Scientist: The target is the flagellar export chaperone FliS from Oscillospiraceae: MNPYQKYMQQSVTTMTPGQLLIALYDKAITEINKAIIFIEEKDIPRAHNSIMRVSDIVDALDAHLKVKYEISDNLAALYQYFRERLVQANVKKDPEILKEILPMITDLRDAFFEANKLVK

The starting nanobody, numbered sequentially along its chain, is: EVQLVESGGGLVQAGGSLRLSCAASGSIAGLIMMGWYRQAPGKQRVVVASIFGGGSTLYSNSVKGRFTISRDNAKNTVYLQMNSLKPEDTAVYYCWLLDAEGTDYWGQGTQVTVSS

Co-folded model of the target and the binder:
Amino acid sequence: MNPYQKYMQQSVTTMTPGQLLIALYDKAITEINKAIIFIEEKDIPRAHNSIMRVSDIVDALDAHLKVKYEISDNLAALYQYFRERLVQANVKKDPEILKEILPMITDLRDAFFEANKLVK
Amino acid sequence: EVQLVESGGGLVQAGGSLRLSCAASGSIAGLIMMGWYRQAPGKQRVVVASIFGGGSTLYSNSVKGRFTISRDNAKNTVYLQMNSLKPEDTAVYYCWLLDAEGTDYWGQGTQVTVSS
């Protein structure tokens, strides 16, 4: 269990499940932007670490949504696509792969944010 | 409570074009994605193209450069422009929608047949 999955399961947090979901998306967006910068600066160790954090967050989001929303096959396929693109971005140190998935993750974050305001 | 209605399928010769449309009606609880799947005879249903509520697009490798997905936000309608069609594109094409509650909605499907 990665640290983000463990954080999501801890009962000591004051955040609702929906708030935790949004916080994870926001962290992923931050780490993707960091990874792009580190790749452009040729800081390979920090680029690697930031990409690995994004991958761990994607795993935590996938696990959380399976518990909370009875997973859609389409949503599961989307998270698998993100994992595969993150591996390629890390192997190739290719910031264009990260720039491709960043707006998709942002769109997901925004959609869930609006749904949480309407439901919870 | 969401209904999806596809149109635009048919028979076309290889190298030709078709434009599929899918109109969503009903109350959508936060749009995550809309898009198209296809199912060829004897095969599993597979994703073709998707568009996020915010406009980002995703294509399967087999259709990149030939198909374009777009959306009319005012009408909750998604389109699939299919160019340079091949016999391998023959399938039933299904519109789908994913809402923020995790619910998948599916259309009835529209047949696309590409003759060689």
């Amino acid at each position: 269990m990665n640290p983000y999955q463990k954080y999501m399961q801890q009962s000591v947090t004051t955040m609702t499940p929906g708030q935790l979901l949004i916080a994870l998306y926001d962290k992923a967006i931050t780490e993707i932007n960091k990874a792009i910068i580190f790749i452009e600066e040729k800081d390979i160790p920090r680029a690697h670490n930031s990409i690995m954090r994004v991958s761990d967050i994607v795993d935590a989001l996938d696990a959380h949504l399976k518990v909370k929303y009875e997973i859609s096959d389409n949503l599961a396929a989307l998270y698998q696509y993100f994992r595969e693109r993150l591996v390629q971005a890390n192997v190739k140190k290719d910031p264009e792969i990260l720039k491709e998935i960043l707006p998709m993750i942002t769109d997901l974050r925004d959609a869930f944010f609006e749904a949480n305001k309407l439901v919870k | 409570e969401v209904q999806l209605v596809e149109s635009g399928g048919g028979l076309v010769q290889a190298g030709g074009s078709l434009r599929l449309s899918c109109a969503a009606s009903g109350s959508i609880a936060g749009l995550i994605m809309m898009g198209w799947y296809r199912q060829a005879p004897g095969k599993q249903r597979v994703v073709v193209a998707s568009i996020f509520g915010g406009g980002s697009t995703l294509y399967s490798n087999s259709v990149k450069g030939r198909f374009t997905i777009s959306r009319d936000n005012a009408k909750n309608t998604v389109y699939l422009q299919m160019n340079s069609l091949k016999p391998e594109d023959t399938a039933v094409y299904y519109c789908w929608l994913l809402d923020a509650e995790g619910t998948d909605y599916w259309g009835q499907g529209t047949q696309v047949t590409v003759s060689s």

Colleague: All structures and outcomes here are computed predictions, and none has been confirmed by experiment.

Scientist: What does I32L do in the nanobody's CDR1?

Colleague: It is predicted to leave binding about the same. Isoleucine touches target F112, while leucine also reaches L75, L108 and A111, and binder M33 meets target L78. The added contacts bring no clear benefit, so the starting design remains the reference.

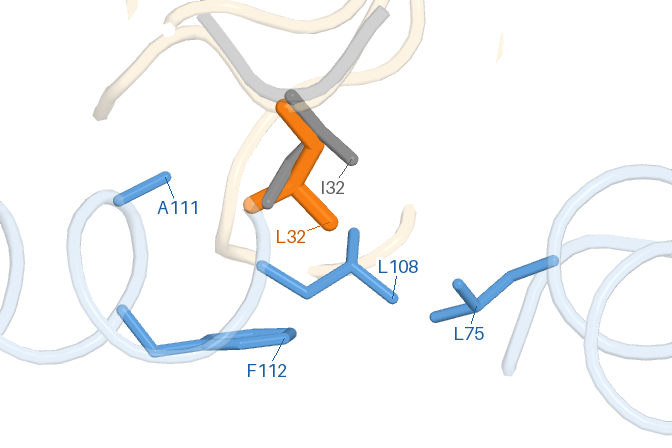
I32L, with the old side chain in gray, the new one in orange, and target L75, L108, A111 and F112 in blue. The close-ups each come from a single predicted structure, whose polar contacts are dashed; the text follows the consensus of the predictions, so the two can differ.

Scientist: And G55L+S56Y+D104S, across CDR2 and CDR3?

Colleague: That mutant is predicted to weaken binding greatly and has no reliable pose. In the reference, binder S56 hydrogen-bonds to target D107, which binder G55 grazes, and binder D104 bonds to target S72 and N74. Disturbing these bonds may be costly, but the replacements cannot be judged separately.

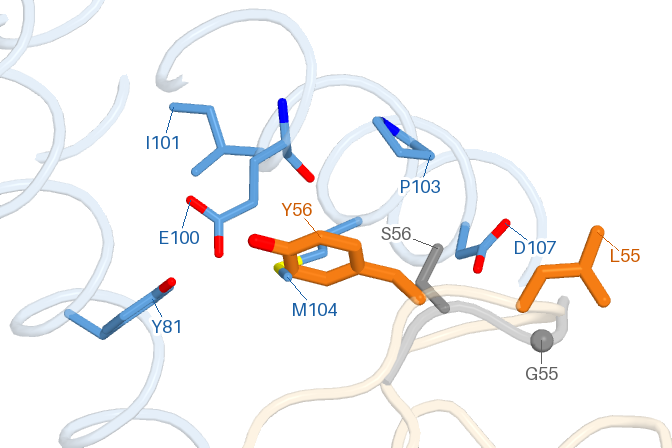
S56Y and G55L, overlaid on the reference pose, near target Y81, P103, M104 and D107.

Scientist: What about G54L+S56D+D104T, in the same loops?

Colleague: Predicted binding is much weaker, and the placement is uncertain. Aspartate at binder position 56 might repel target D107, and threonine may not reproduce binder D104's bonds to target S72 and N74. Neither effect is isolated.

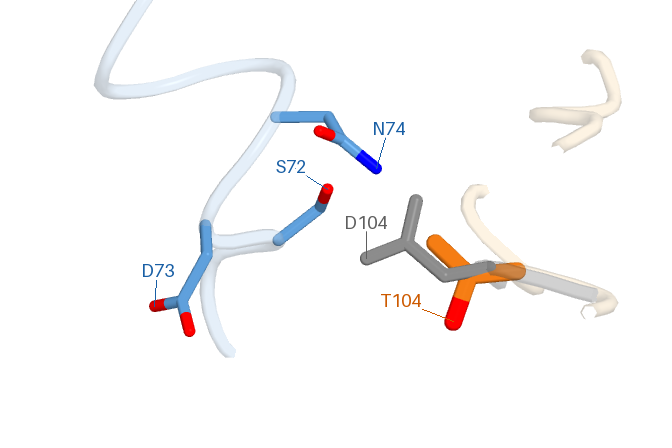
D104T, overlaid on the reference pose, beside target S72, D73 and N74.

Scientist: How does G54N+G55A+L98W fare?

Colleague: It is predicted to weaken binding sharply, leaving no dependable structure. Both CDR2 glycines lie at the edge of target D107, while CDR3's L98 rests against target L75. Every replacement adds bulk, so crowding is plausible at either site.

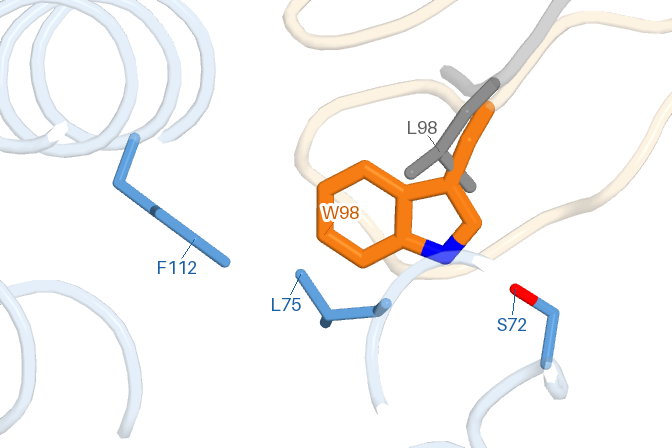
L98W with target S72, L75 and F112.

Scientist: And G54Y alone?

Colleague: Predicted binding hardly changes. Where glycine only brushes target D107, tyrosine lies against D107, D110 and A111, and the backbones of binder residues 54 and 55 bond to D107. Binder M33 also meets target L78 and L108. The contacts do not explain the lack of gain, and the reference stays.

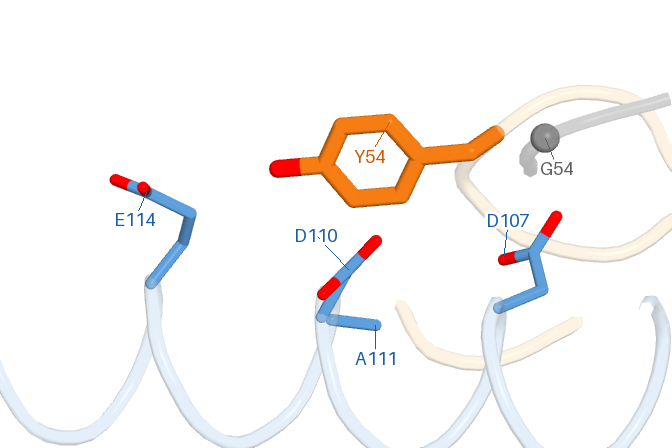
G54Y with target D107, D110, A111 and E114.

Scientist: What happens with I32L+S56T+G102M, one replacement in each CDR?

Colleague: This mutant is predicted to strengthen binding and becomes the reference. Binder L32 still touches target F112. Binder T56 keeps serine's bonds to target D107 and its contact with M104, and adds P103. Binder G102 only skimmed target E70 and S72, whereas methionine reaches a hydrophobic cluster of L65, Y69, L75 and F112. Binder M33 also gains target L78, and binder D104 bonds to target D73's backbone and presses against N74. Covering the cluster may help, but no mutant isolates the methionine.

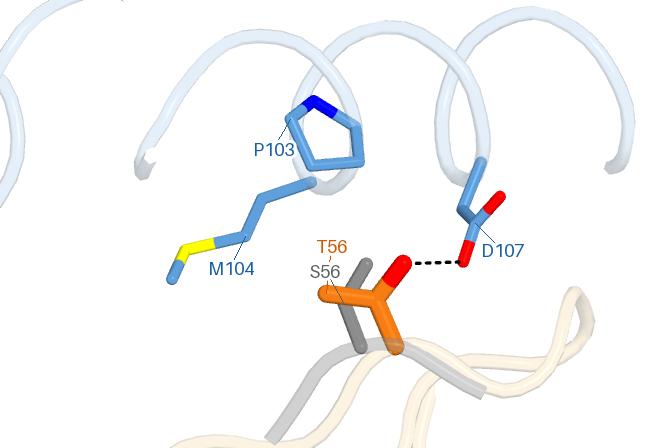
S56T with target P103, M104 and D107.

Scientist: From that reference, what does L32K do?

Colleague: It is predicted to weaken binding severely, with no trustworthy pose. Leucine sits against target F112, and a charged lysine would probably pay to shed water in such nonpolar surroundings.

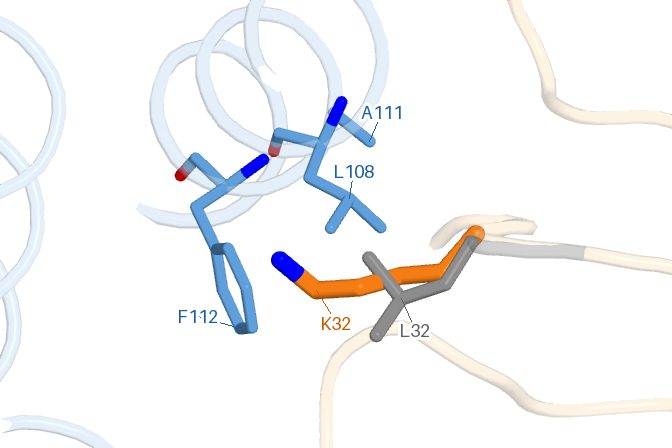
L32K, overlaid on the reference pose, near target L108, A111 and F112.

Scientist: And F52I in CDR2?

Colleague: Binding is predicted to weaken greatly, and the mutant cannot be placed with confidence. The phenylalanine ring spans target L78, M104, D107 and L108, a surface that the smaller, branched isoleucine probably cannot cover.

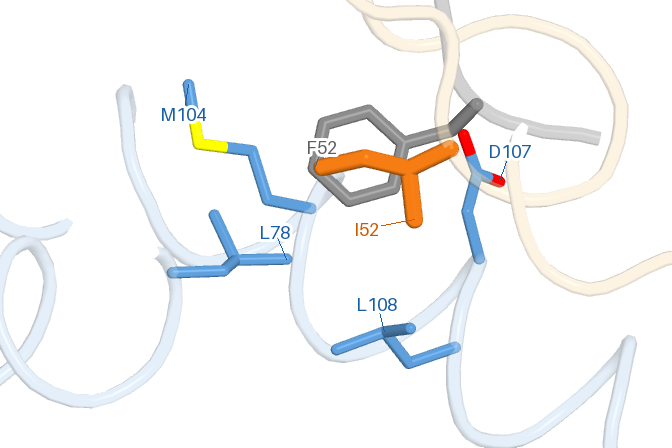
F52I with target L78, M104, D107 and L108.

Scientist: What about G30I in CDR1?

Colleague: The replacement is predicted to strengthen binding, so it joins the reference. Glycine has no consistent contact, while isoleucine lies along target A111, E114, A115 and L118, and binder L32 gains target L108. The new side chain likely extends the interface by burying more of this largely nonpolar helix face.

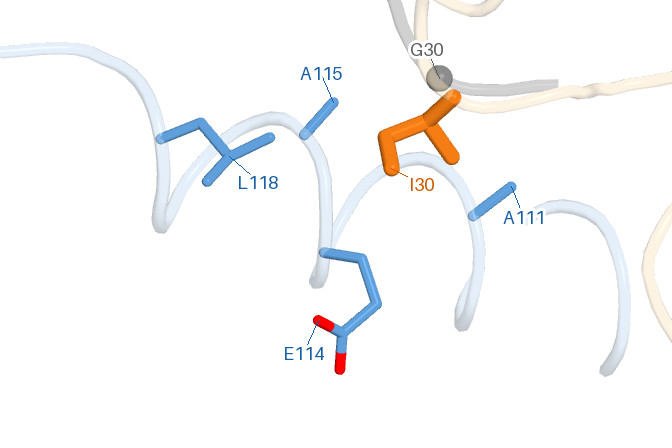
G30I with target A111, E114, A115 and L118.

Scientist: How does G55H in CDR2 compare?

Colleague: Much weaker binding is predicted, without a reliable pose. In the current reference, binder G55 bonds to target D107 through its backbone. Histidine may crowd the loop or bend it away from that bond.

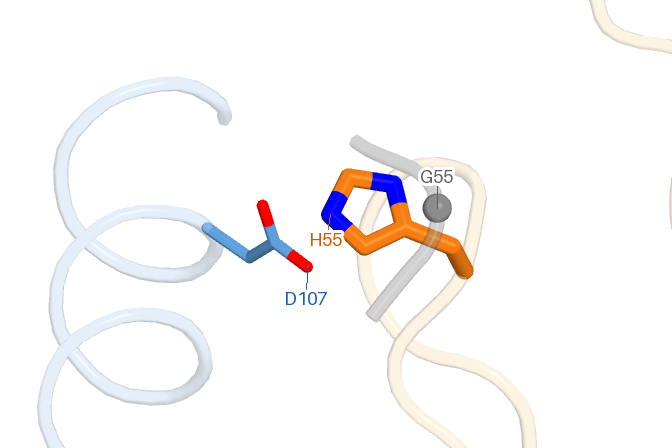
G55H beside target D107.

Scientist: What does F52L do?

Colleague: It is predicted to weaken binding greatly. Leucine keeps the contacts with target M104, D107 and L108 but loses L78. Together with F52I, this suggests that hydrophobicity is not enough, and that the ring's reach and shape matter.

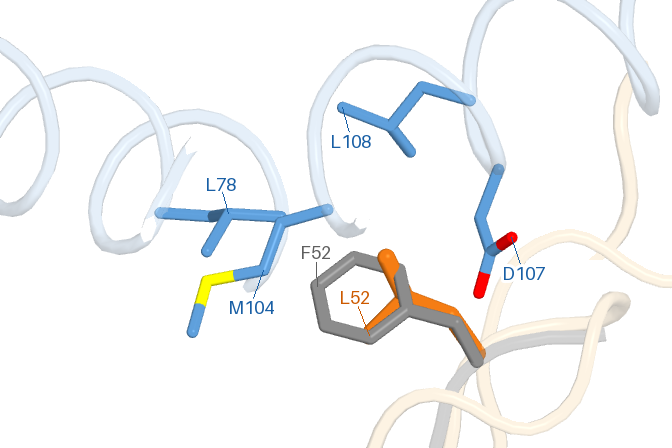
F52L with target L78, M104, D107 and L108.

Scientist: And G54A?

Colleague: Predicted binding weakens sharply, and the placement becomes uncertain. Glycine scarcely meets target D107, so the contacts do not explain this. Nor is glycine an absolute requirement, since tyrosine is tolerated in the starting design.

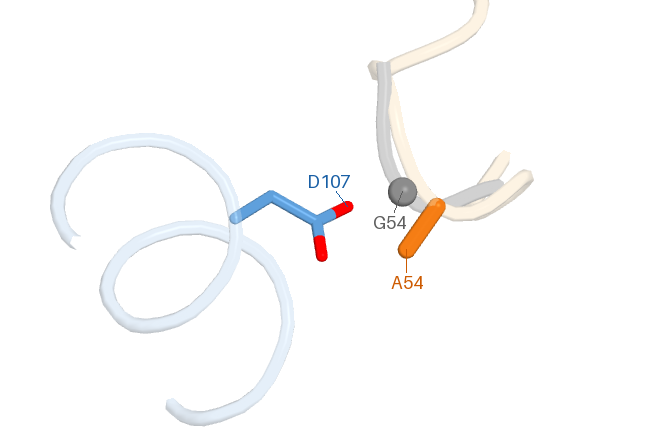
G54A beside target D107.

Scientist: What about L32Y in CDR1?

Colleague: This is predicted to weaken binding severely and gives no dependable structure. Leucine fits against target L108 and F112, where tyrosine's larger ring and polar hydroxyl may be hard to accommodate.

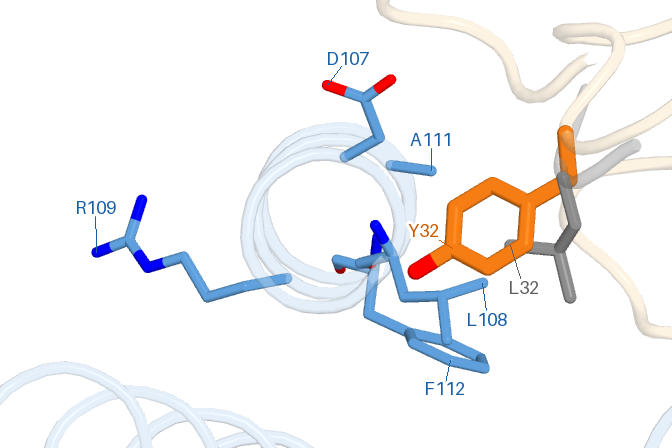
L32Y, overlaid on the reference pose, near target L108, A111 and F112.

Scientist: How about I30L+G54A+M102F?

Colleague: Together they are predicted to weaken binding greatly, with the pose unresolved. They reshape the side chains facing the target's A111 to L118 stretch and its cluster around Y69. However, G54A alone already causes a large loss, so the other two cannot be judged.

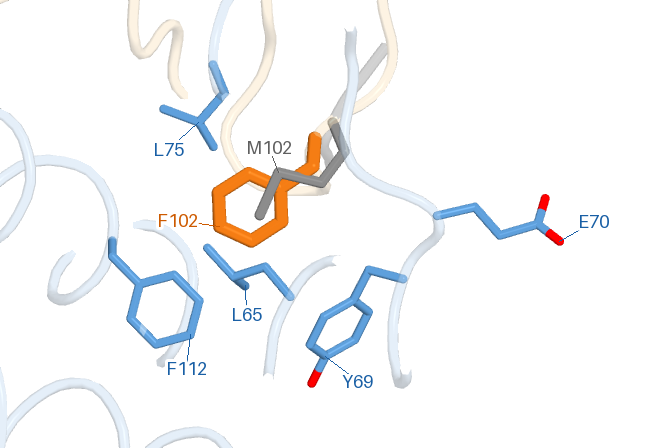
M102F with target L65, Y69, E70, L75 and F112.

Scientist: And L98Y in CDR3?

Colleague: A large weakening of binding is predicted, and no placement is convincing. Leucine makes a nonpolar contact with target L75, where an aromatic ring may be too bulky. The mutant containing L98W fits that reading, though it carries other replacements.

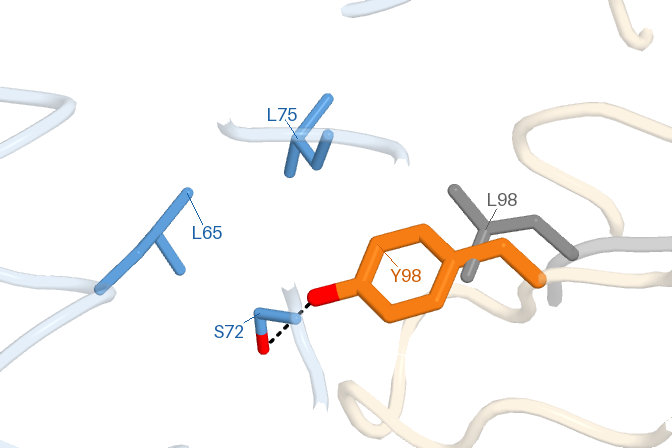
L98Y with target L65, S72 and L75.

Scientist: What does G54V do?

Colleague: It is predicted to weaken binding greatly, leaving the pose in doubt. As with alanine, glycine's faint contact with target D107 offers little explanation. The loop may be less tolerant in this reference than in the starting design.

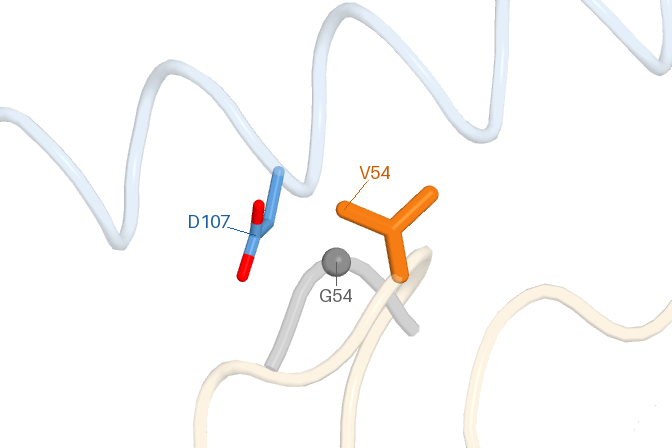
G54V beside target D107.

Scientist: And F52N?

Colleague: Binding is predicted to be far weaker, with no reliable structure. Small, polar asparagine seems a poor substitute for a ring covering target L78, M104 and L108.

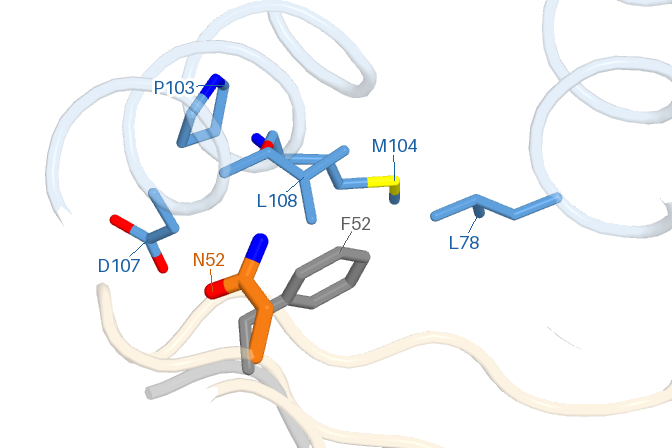
F52N, overlaid on the reference pose, near target L78, M104, D107 and L108.

Scientist: What comes of L32K+L58I+D104G?

Colleague: The combination is predicted to weaken binding severely and cannot be placed reliably. In the reference, CDR2's L58 touches target Y81 and M104, and binder D104 bonds to target S72 and N74, which glycine has no side chain to reach. Still, L32K alone is very damaging in an earlier reference and could account for the loss.

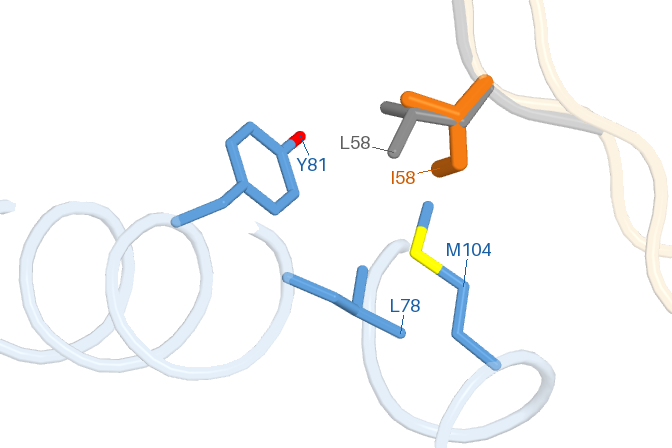
L58I, overlaid on the reference pose, near target L78, Y81 and M104.

Scientist: What about W96H in CDR3?

Colleague: It is predicted to strengthen binding and is carried forward. Tryptophan only leans on target N74, while histidine also hydrogen-bonds to it. Binder A100 gains target F112, and framework Y37 no longer rests against target N74 but keeps its bond. A smaller, more polar ring probably suits the asparagine's amide better.

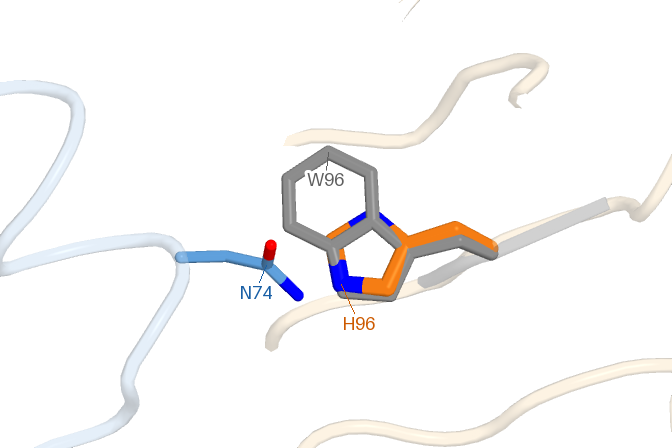
W96H beside target N74.

Scientist: Which design is best overall?

Colleague: The one carrying G30I+I32L+S56T+W96H+G102M, predicted to bind far more strongly than the start, with a confidently modelled interface: EVQLVESGGGLVQAGGSLRLSCAASGSIAILLMMGWYRQAPGKQRVVVASIFGGGTTLYSNSVKGRFTISRDNAKNTVYLQMNSLKPEDTAVYYCHLLDAEMTDYWGQGTQVTVSS

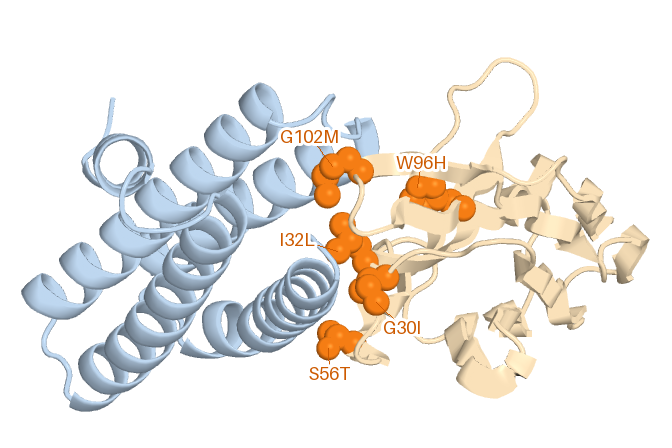
The whole final complex, with the target in pale blue, the binder in pale orange and the side chains that differ from the start as orange spheres.

Scientist: So what does this target want from a binder?

Colleague: The predictions favor well-fitting nonpolar side chains on its helices. Binder I30 covers target A111 to L118, leucine or isoleucine at binder position 32 meets target F112, and binder F52 bridges target L78, M104 and L108. Binder L58 and L98 rest on target Y81 and L75 respectively, and binder M102 reaches the target cluster around Y69.

They also favor hydrogen-bonding partners at two polar sites: binder T56 and the G55 backbone for target D107, and binder Y37, H96 and D104 for target N74, with D104 also reaching target S72.

On the binder, they argue against lysine or tyrosine at 32, giving up the ring at 52, and a bulky aromatic at 98. Glycine is the safest choice at 54 and 55, although tyrosine at 54 is neutral in the starting design.